Side-chain substitutions in a minibinder directed at ribosomal protein uL24

The target is large ribosomal subunit protein uL24 from Ruthia magnifica subsp. Calyptogena magnifica, modelled with this sequence: MKKIKLNDEVIIITGKNKDSTGAVIKVLDSKVLVEGLNLAKKHVRSNPNAGVTGGITEIEVPLAVSNVAIYNSATKKADRVGIRTNKDGIKERFFKSNNEVIV

The starting design is a helical minibinder of 93 residues: MKDPRRFFRNLDKFLKVLKRSKDKEVKKIVRRILALIRYYAFLEGSDDKLSREDLEDFLEFIEESLEFVRKYIKNKKDVKELEKLIKEIKKAI

A model of the two together, with the target as the first chain:
């Protein structure tokens, strides 16, 4: 079971963007794409089929997974992912700081 | 890989159905799909053309996103329409 998954809220723990949060929208081997974070201006071609006007736009650049942590919105802090078996025998992820389930 | 235009046309329809909801969690998903659309539009405009794997990865995000927000969409007809559109997006790969 992967610790960081699509749609997880994560926080940047190092570098210029430290403490910024966002949701994971793409998982690569050692990197993740996080919505709204690590933006760079890129020239994008117009693509009417995708509703893209084109020109200079901000695009999320992949982040090293080692630079992010799961974000616990209840504690408002970076947290660690634990894995446990629930009452139904199904593995689930949980926030180590408060034992709440990561949905 | 075929022409990705059909993929993105059906994805645009998928977004329009999602946008019928005013739910905060559904709005977040719309924003995330839009960010990926821009990301893949950038890749398409570079020397790195979109691969079948790229479209399959995008579909995975779309599928996971519907499962994430299904419970926040009250209109059952919209959920069924979203499921139909996922099938059409998959056929475009």
């Amino acid at each position: 079971m992967k610790k960081i998954k699509l749609n997880d809220e994560v926080i940047i723990i190092t570098g210029k963007n430290k403490d910024s949060t966002g949701a994971v929208i793409k998982v690569l081997d050692s990197k993740v794409l996080v919505e709204g974070l690590n933006l760079a201006k890129k020239h994008v071609r117009s693509n009417p089929n995708a509703g893209v006007t084109g020109g200079i736009t901000e695009i999320e650049v992949p982040l090293a997974v080692s630079n992010v942590a799961i974000y616990n919105s209840a504690t408002k802090k970076a947290d660690r992912v634990g894995i446990r078996t629930n009452k139904d025998g199904i593995k689930e992820r949980f926030f180590k700081s408060n034992n709440e389930v990561i949905v | 890989m075929k022409d990705p235009r059909r993929f993105f046309r059906n994805l645009d329809k998928f977004l329009k159905v999602l946008k019928r909801s005013k739910d905060k969690e559904v709005k977040k998903i719309v924003r995330r799909i839009l960010a990926l659309i821009r990301y893949y539009a950038f890749l398409e405009g570079s020397d790195d053309k979109l691969s079948r794997e790229d479209l399959e990865d995008f579909l995975e995000f779309i599928e996971e996103s519907l499962e994430f927000v299904r419970k926040y969409i009250k209109n059952k007809k919209d959920v069924k329409e979203l499921e139909k559109l996922i099938k059409e997006i998959k056929k475009a790969i």

The site spans several target strands and nearby loops. From binder helix 2, R31 and R32 reach target E35, Y39 and Y40 meet target K26, and F42 lies against target K42, V44 and I59. Helix 3 covers target L6, N7 and I25 and also reaches K26, while helix 1 rests on target N49 and A50.

All structures and binding effects here are model predictions, so experiments might show something different. Each mutant is compared with the parent, meaning the best design up to that point, and substitutions always refer to the binder.

Y39A+F42G+E44L+D57N sharply decreases predicted affinity, and the mutant cannot be placed reliably on the target. It removes the rings that cover target L33 and I59, the hydrogen bond from binder E44 to target N47, and the charge that pairs binder D57 with target K26. Any of these losses could matter, and their effects cannot be separated.

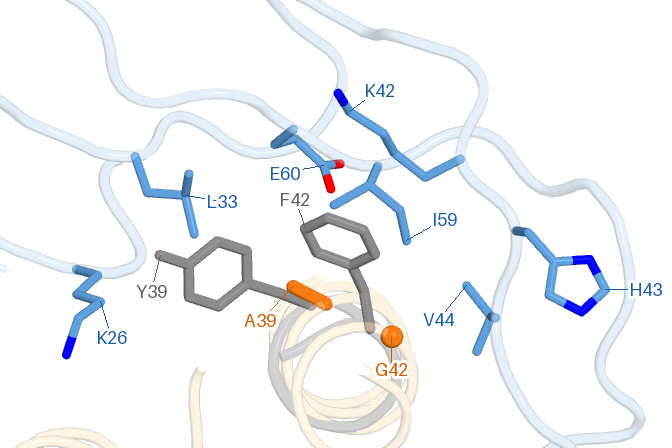
Y39A and F42G overlaid on the parent's pose near target K26, L33, K42 and I59, with old side chains in gray, new ones in orange and target residues in blue. In every panel, a dashed line is a polar contact in that particular model; the text goes by what most predictions agree on, which may be fewer bonds.

R5S+I37V+A41Y+S65L is computed to be unfavorable. Binder Y41 adds a hydrogen bond to target N47, but L65 cannot make the one that serine made to target N7, and the short S5 no longer rests on target N49. Binder Y39 also loses contact with target I59. The losses appear to outweigh the gain.

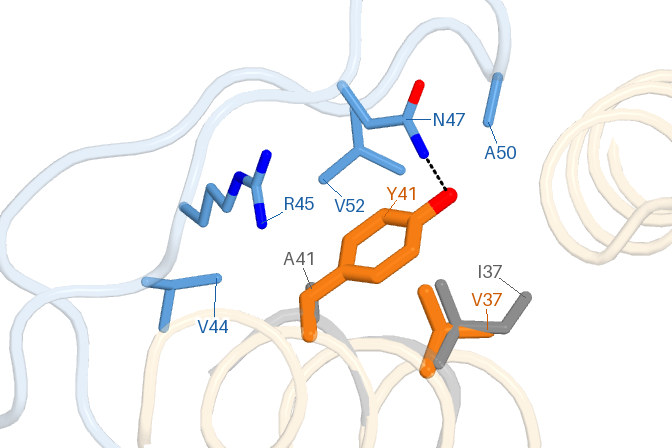
A41Y and I37V beside target N47, A50 and V52.

With L59Y+F61L+L66F+F68R, predicted affinity increases greatly, and this mutant becomes the parent. Binder F68 had no lasting target contact, whereas R68 lies against target N7 and hydrogen-bonds to the backbone of target V103. A long hydrogen-bond donor plausibly suits this polar spot better than a phenyl ring. The smaller L61 retains contact with target L6 and I25 while giving up N7. Binder Y59 and F66 stay off the interface but could affect helix packing, so no single substitution can take the credit.

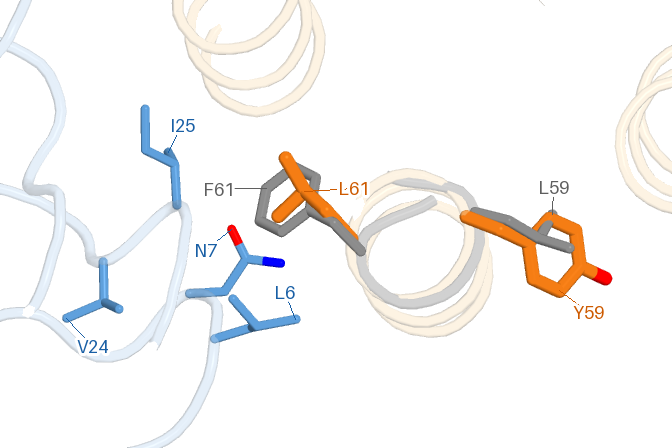
F61L and L59Y, shown with target L6, N7, V24 and I25.

D12Y+F42Y is predicted to diminish binding substantially. Binder Y12 settles on target A50 and G51, which aspartate only grazed, while binder F8 loses its contact with A50. Y42 meets target K42 and I59 just as phenylalanine did. Crowding near helix 1 or a poorly accommodated hydroxyl at position 42 could be responsible, but the contacts do not settle the matter.

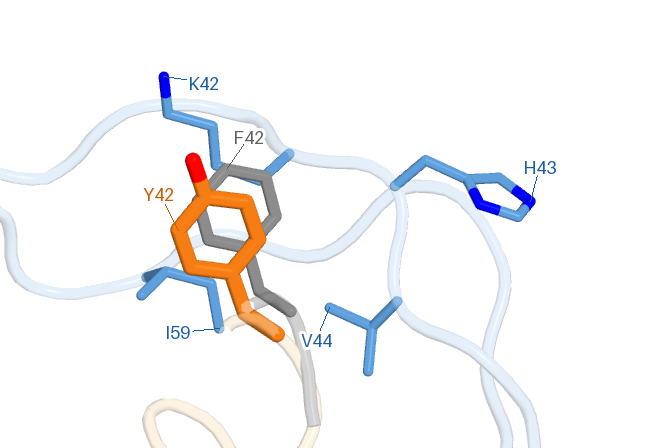
F42Y next to target K42, V44 and I59.

The modelled interface improves with L34E+E64D, and both substitutions are carried forward. Binder D64 hydrogen-bonds to target N7, as E64 does in the parent, and position 34 has no persistent target contact before or after. The contacts therefore do not explain the gain, although the shorter aspartate may give up less flexibility in making the same bond.

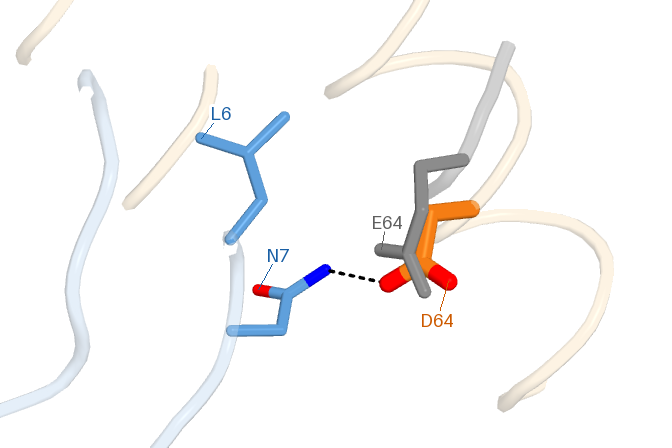
E64D alongside target L6 and N7.

R32Y+D57S is computed to be strongly unfavorable and leaves the binding mode uncertain. In the parent, binder R32 stretches across target A23, I25 and E35 and hydrogen-bonds to target N7, while binder D57 forms a salt bridge with target K26. Tyrosine lacks arginine's flexibility and charge, and serine cannot form the salt bridge, so both sites may suffer.

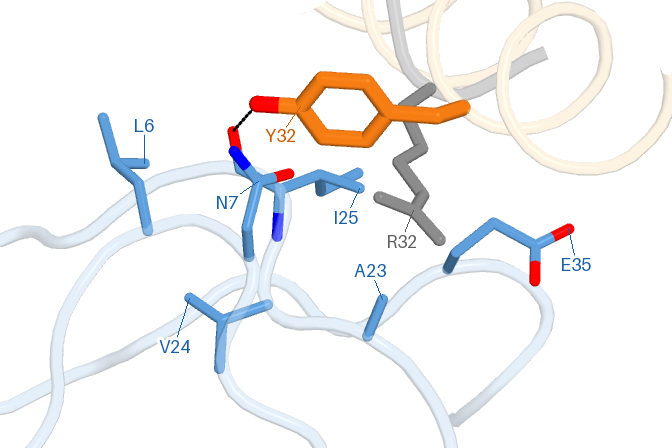
R32Y among target N7, A23, I25 and E35.

G45Q+E60H leaves predicted affinity essentially unchanged, and the parent is retained. Where glycine only brushed target R45, binder Q45 contacts target V44 and R45 and hydrogen-bonds to the backbone of target H43 and R45. Binder position 60 remains at the fringe of target L6. The new bonds bring no net benefit, perhaps because exposed polar groups are already well served by water.

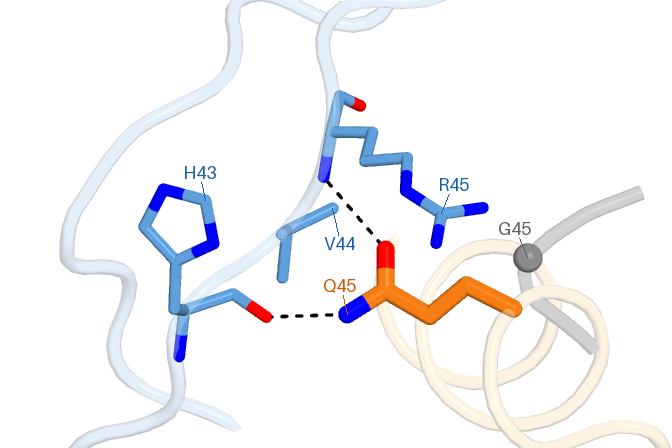
G45Q near target H43, V44 and R45.

F8Y+G45K is computed to be about neutral and is not adopted. Binder Y8 preserves the ring contact with target A50 and extends it to N49. Binder K45, like glycine, scarcely reaches target R45. Both positions seem to allow some variation.

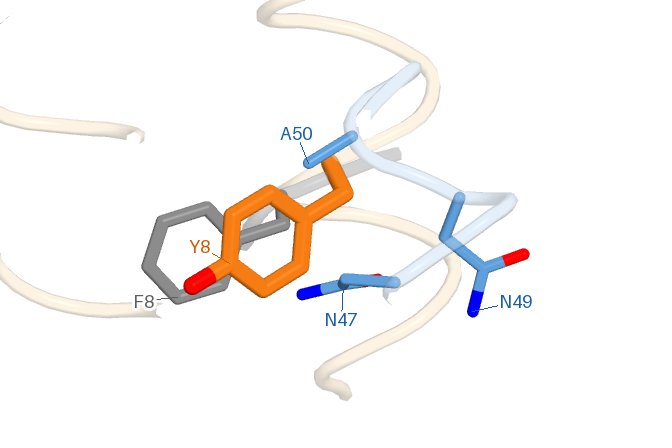
F8Y with target N47, N49 and A50.

For I37M+R38P+E60D+D64E, the modelled interface deteriorates severely, and no dependable binding geometry emerges. Binder I37, R38 and E60 touch the target only lightly in the parent, whereas D64 bonds to target N7. Proline lacks a backbone amide hydrogen and may distort helix 2 just ahead of Y39, Y40 and F42, although its effect is not isolated here.

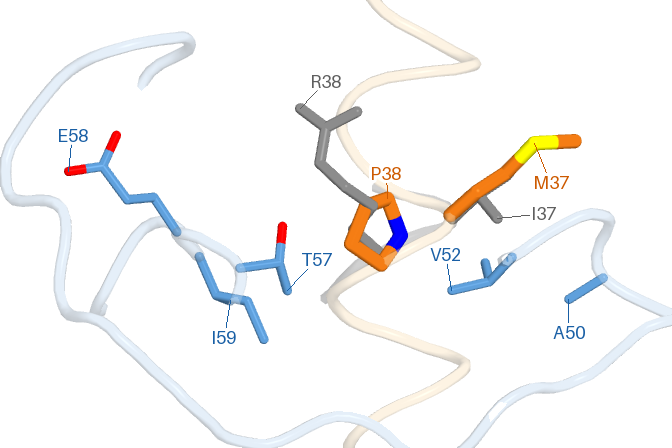
R38P and I37M opposite target A50, V52, T57 and I59.

D12E+F42W+S65N+R68S produces a large decrease in predicted affinity. Binder W42 keeps target K42 and I59 and adds V44, but N65 and S68 both disengage, removing hydrogen bonds to target N7 and V103. Binder L61 also leaves target I25, and the salt bridge from binder D57 to target K26 disappears. A general loosening of helix 3 is a reasonable explanation.

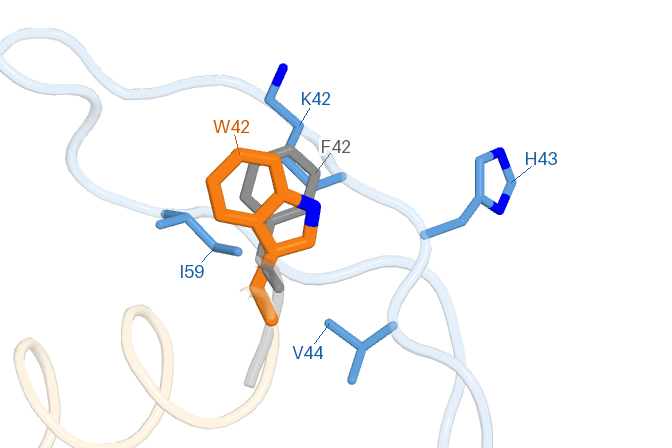
F42W against target K42, V44 and I59.

R5H+F8L+R32Y+F42D is predicted to diminish binding greatly, and the binder's placement becomes unreliable. The mutant replaces the ring on target A50, the arginine bonded to target N7 and the ring on target K42 and I59. Aspartate might seem a partner for that lysine, but it probably covers the nonpolar isoleucine poorly. The individual costs remain unresolved.

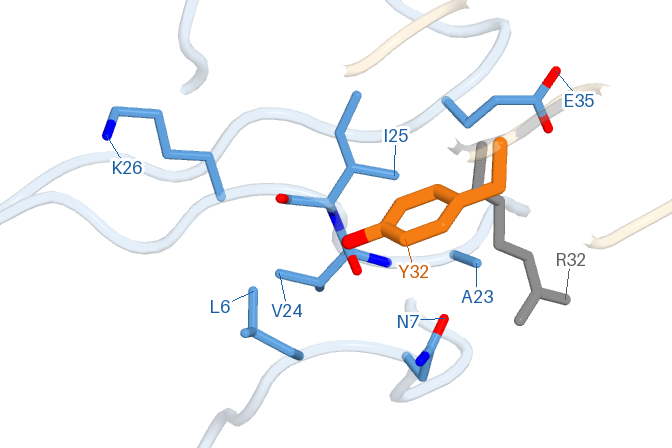
R32Y overlaid on the parent's pose, with target N7, A23, I25 and E35.

Predicted affinity decreases steeply with L36Y+E60D+L61K+D64H, which yields no well-defined complex. In the parent, binder L61 sits on the hydrophobic target residues L6 and I25, where a lysine charge would probably be costly to bury. Tyrosine may also be too bulky where binder L36 meets target K26, and histidine may not reproduce the bond from binder D64 to target N7.

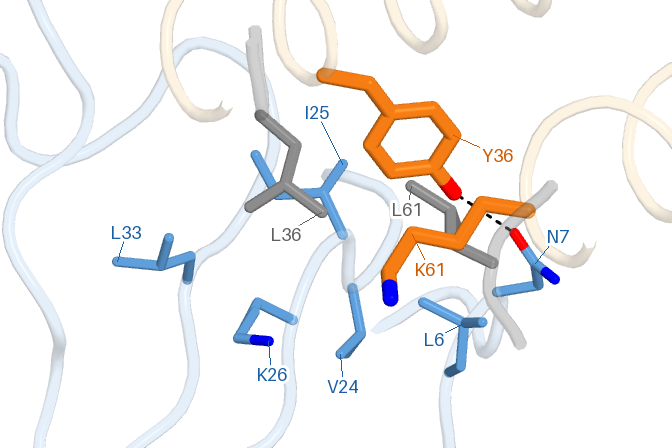
L61K and L36Y beside target L6, I25, K26 and L33.

R31H+I37F+R38A+Y40E is computed to be highly unfavorable. Binder H31 loses the salt bridge to target E35, while F37 makes firmer contact with target V52 and A38 remains peripheral. Binder E40 exchanges tyrosine's packing and hydrogen bond with target K26 for a salt bridge, and binder D54 pairs with that lysine too. Additional acids around K26 apparently fail to compensate for what is removed.

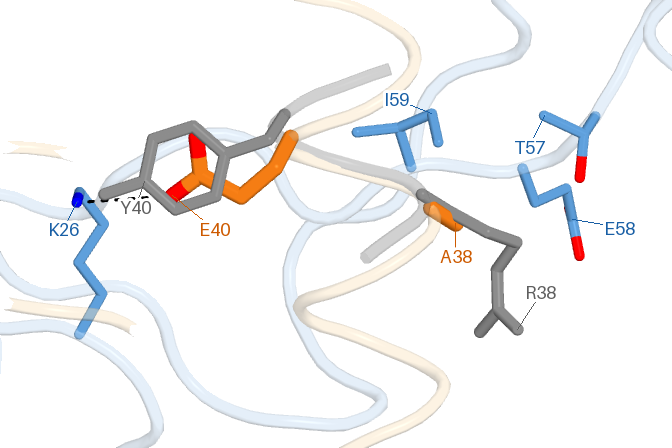
R38A and Y40E with target K26, T57, E58 and I59.

With A35K+R68D, the modelled interface deteriorates markedly, and no convincing binding mode remains. Binder A35 lies at the edge of target I25, E35 and E60, where lysine may lack room despite the nearby acids. Aspartate at binder position 68 has neither arginine's reach nor its ability to donate a hydrogen bond to the backbone of target V103. Either change could account for the result.

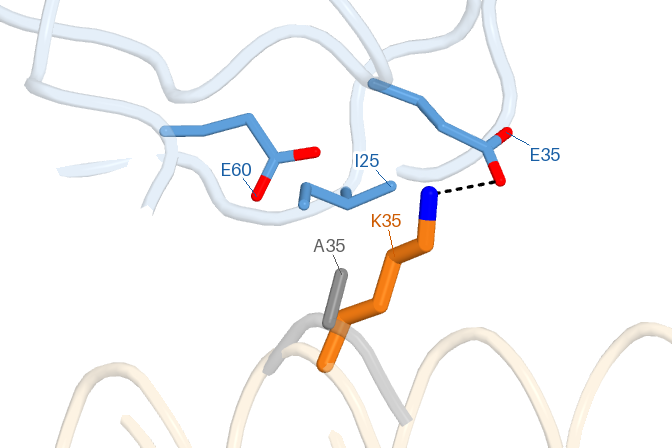
A35K facing target I25, E35 and E60.

I29L+Y40W greatly decreases predicted affinity. Binder W40 contacts target A50 instead of K26, abandoning the packing and hydrogen bond that tyrosine supplied. L29 loses a marginal contact with target N7, and binder R68 no longer lies against that residue. The departure from K26 is the most conspicuous change, though both substitutions may contribute.

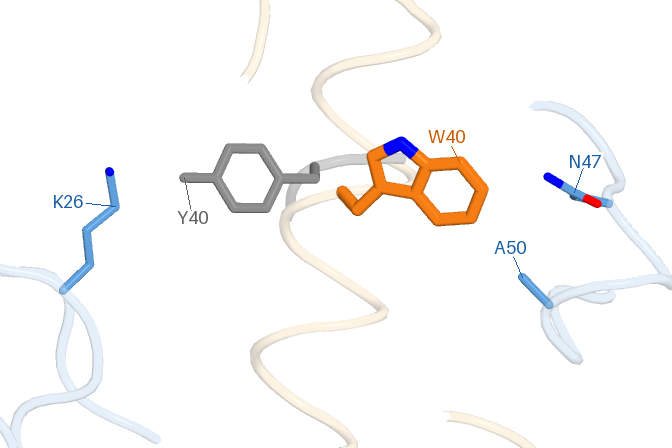
Y40W shown with target K26, N47 and A50.

F42D+G45Q is predicted to diminish binding severely, leaving no trustworthy pose. Because G45Q is tolerated alongside E60H in the same parent, F42D is the likely cause. The inference is that target I59 and the aliphatic stem of target K42 favor a nonpolar ring over a small acid, whatever the attraction of the lysine's charged tip.

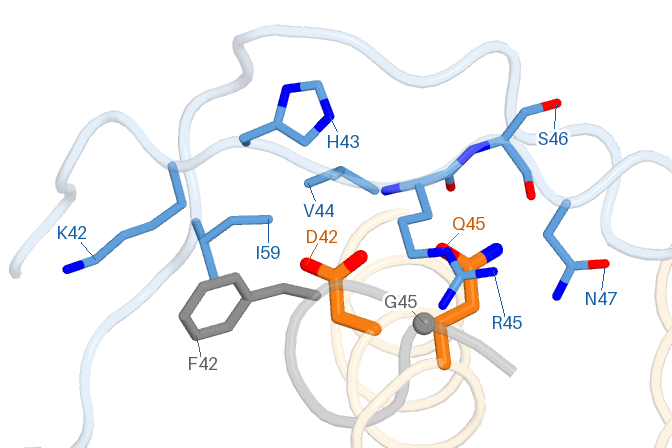
F42D and G45Q overlaid on the parent's pose near target K42, V44, R45 and I59.

The modelled interface deteriorates with D12N+Y40Q+L61F+R68K. Restoring binder F61 recovers a contact with target N7, and N12 stays peripheral. However, Q40 only skims target K26, the salt bridge from binder D57 is lost, and K68 reaches target N7 without bonding to V103. Glutamine and lysine thus appear to be incomplete replacements for tyrosine and arginine.

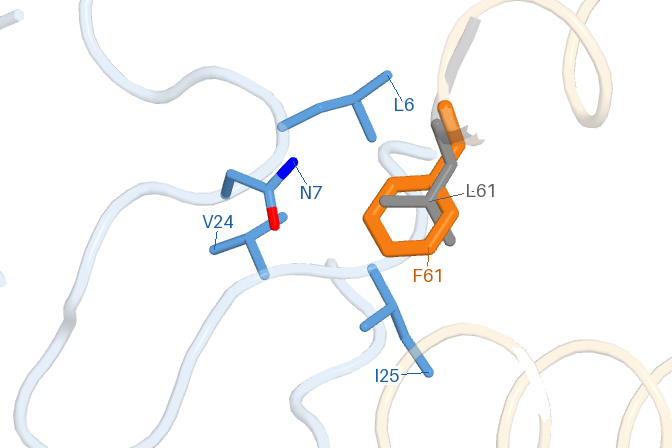
L61F next to target L6, N7 and I25.

R32H+D54W is computed to be unfavorable. Binder H32 preserves arginine's hydrogen bond to target N7 and its contacts with target A23, I25 and E35. W54 presses against target K26, which aspartate hardly reached, while binder Y39 and Y40 both lose their hold on that lysine. Displacement of the tyrosines may explain the result, although a cost from histidine cannot be excluded.

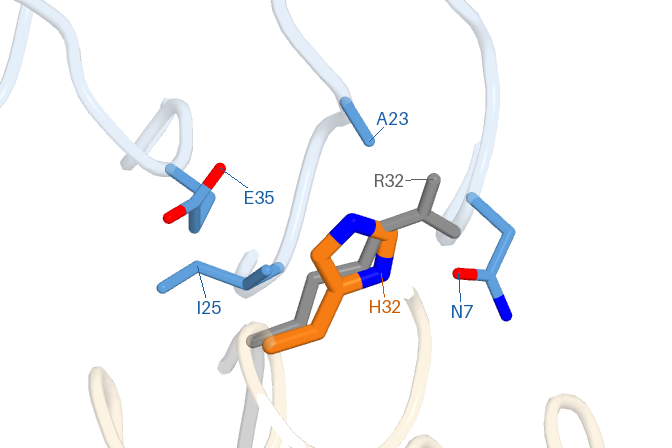
R32H among target N7, A23, I25 and E35.

L61V+D64E brings a large decrease in predicted affinity. The shorter V61 touches target L6 but no longer spans to I25, and the longer E64 loses the hydrogen bond to target N7. Bonds from binder S65 to target N7 and from binder R68 to target V103 also vanish. Since E64 does bond to N7 in an earlier parent containing L61, valine may be altering how helix 3 sits.

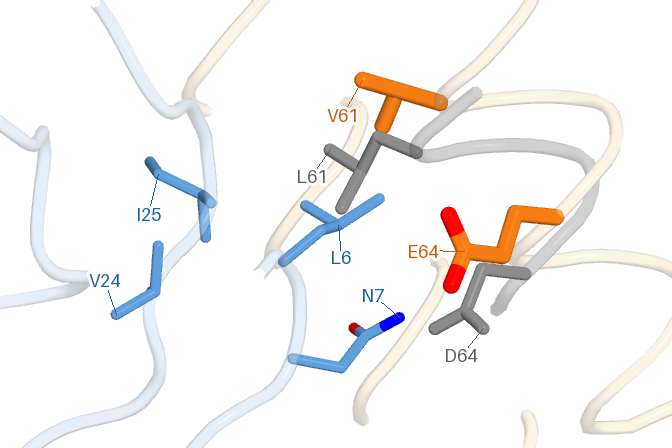
L61V and D64E beside target L6, N7 and I25.

The best design overall carries L34E+L59Y+F61L+E64D+L66F+F68R. Its interface is modelled with confidence, and its predicted binding is far better than that of the starting design.

Its sequence is: MKDPRRFFRNLDKFLKVLKRSKDKEVKKIVRRIEALIRYYAFLEGSDDKLSREDLEDFYELIEDSFERVRKYIKNKKDVKELEKLIKEIKKAI

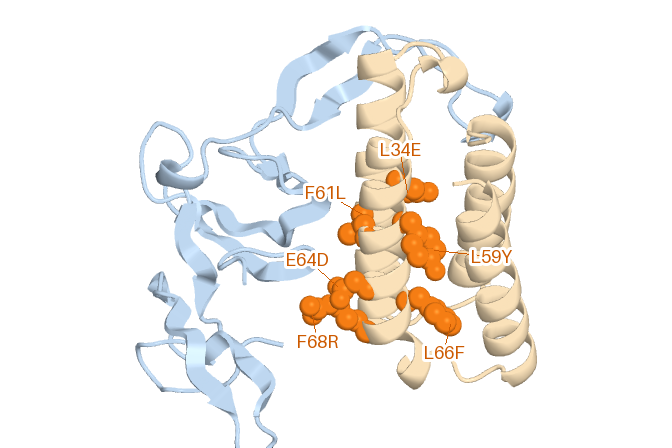
The whole final complex, with the target in pale blue, the binder in pale orange and side chains that differ from the start as orange spheres.

The predictions favor a binder that covers the target's small hydrophobic patches with closely fitting side chains and bonds to the polar groups around them. On helix 2, this means phenylalanine at 42 against target K42 and I59, tyrosine at 39 across target K26, L33, I59 and P62, and tyrosine at 40 to both contact and hydrogen-bond to K26. Binder L36 and D57 complete the setting of that lysine. Arginines at 31 and 32 engage target E35, with R32 also bonding to target N7. On helix 3, the favored arrangement is leucine at 61 bridging target L6 and I25, aspartate at 64 and serine at 65 bonding to target N7, and arginine at 68 reaching the backbone of target V103.

These preferences are inferred from combined substitutions. Within that limit, the predictions argue against charge at binder positions 42 and 61, larger rings at 40 and 42, tyrosine at 32, proline within helix 2, short side chains at 68, and bulk that displaces the tyrosines from target K26. Binder positions 8 and 45 appear more permissive, but extra contacts there bring no clear gain in predicted affinity.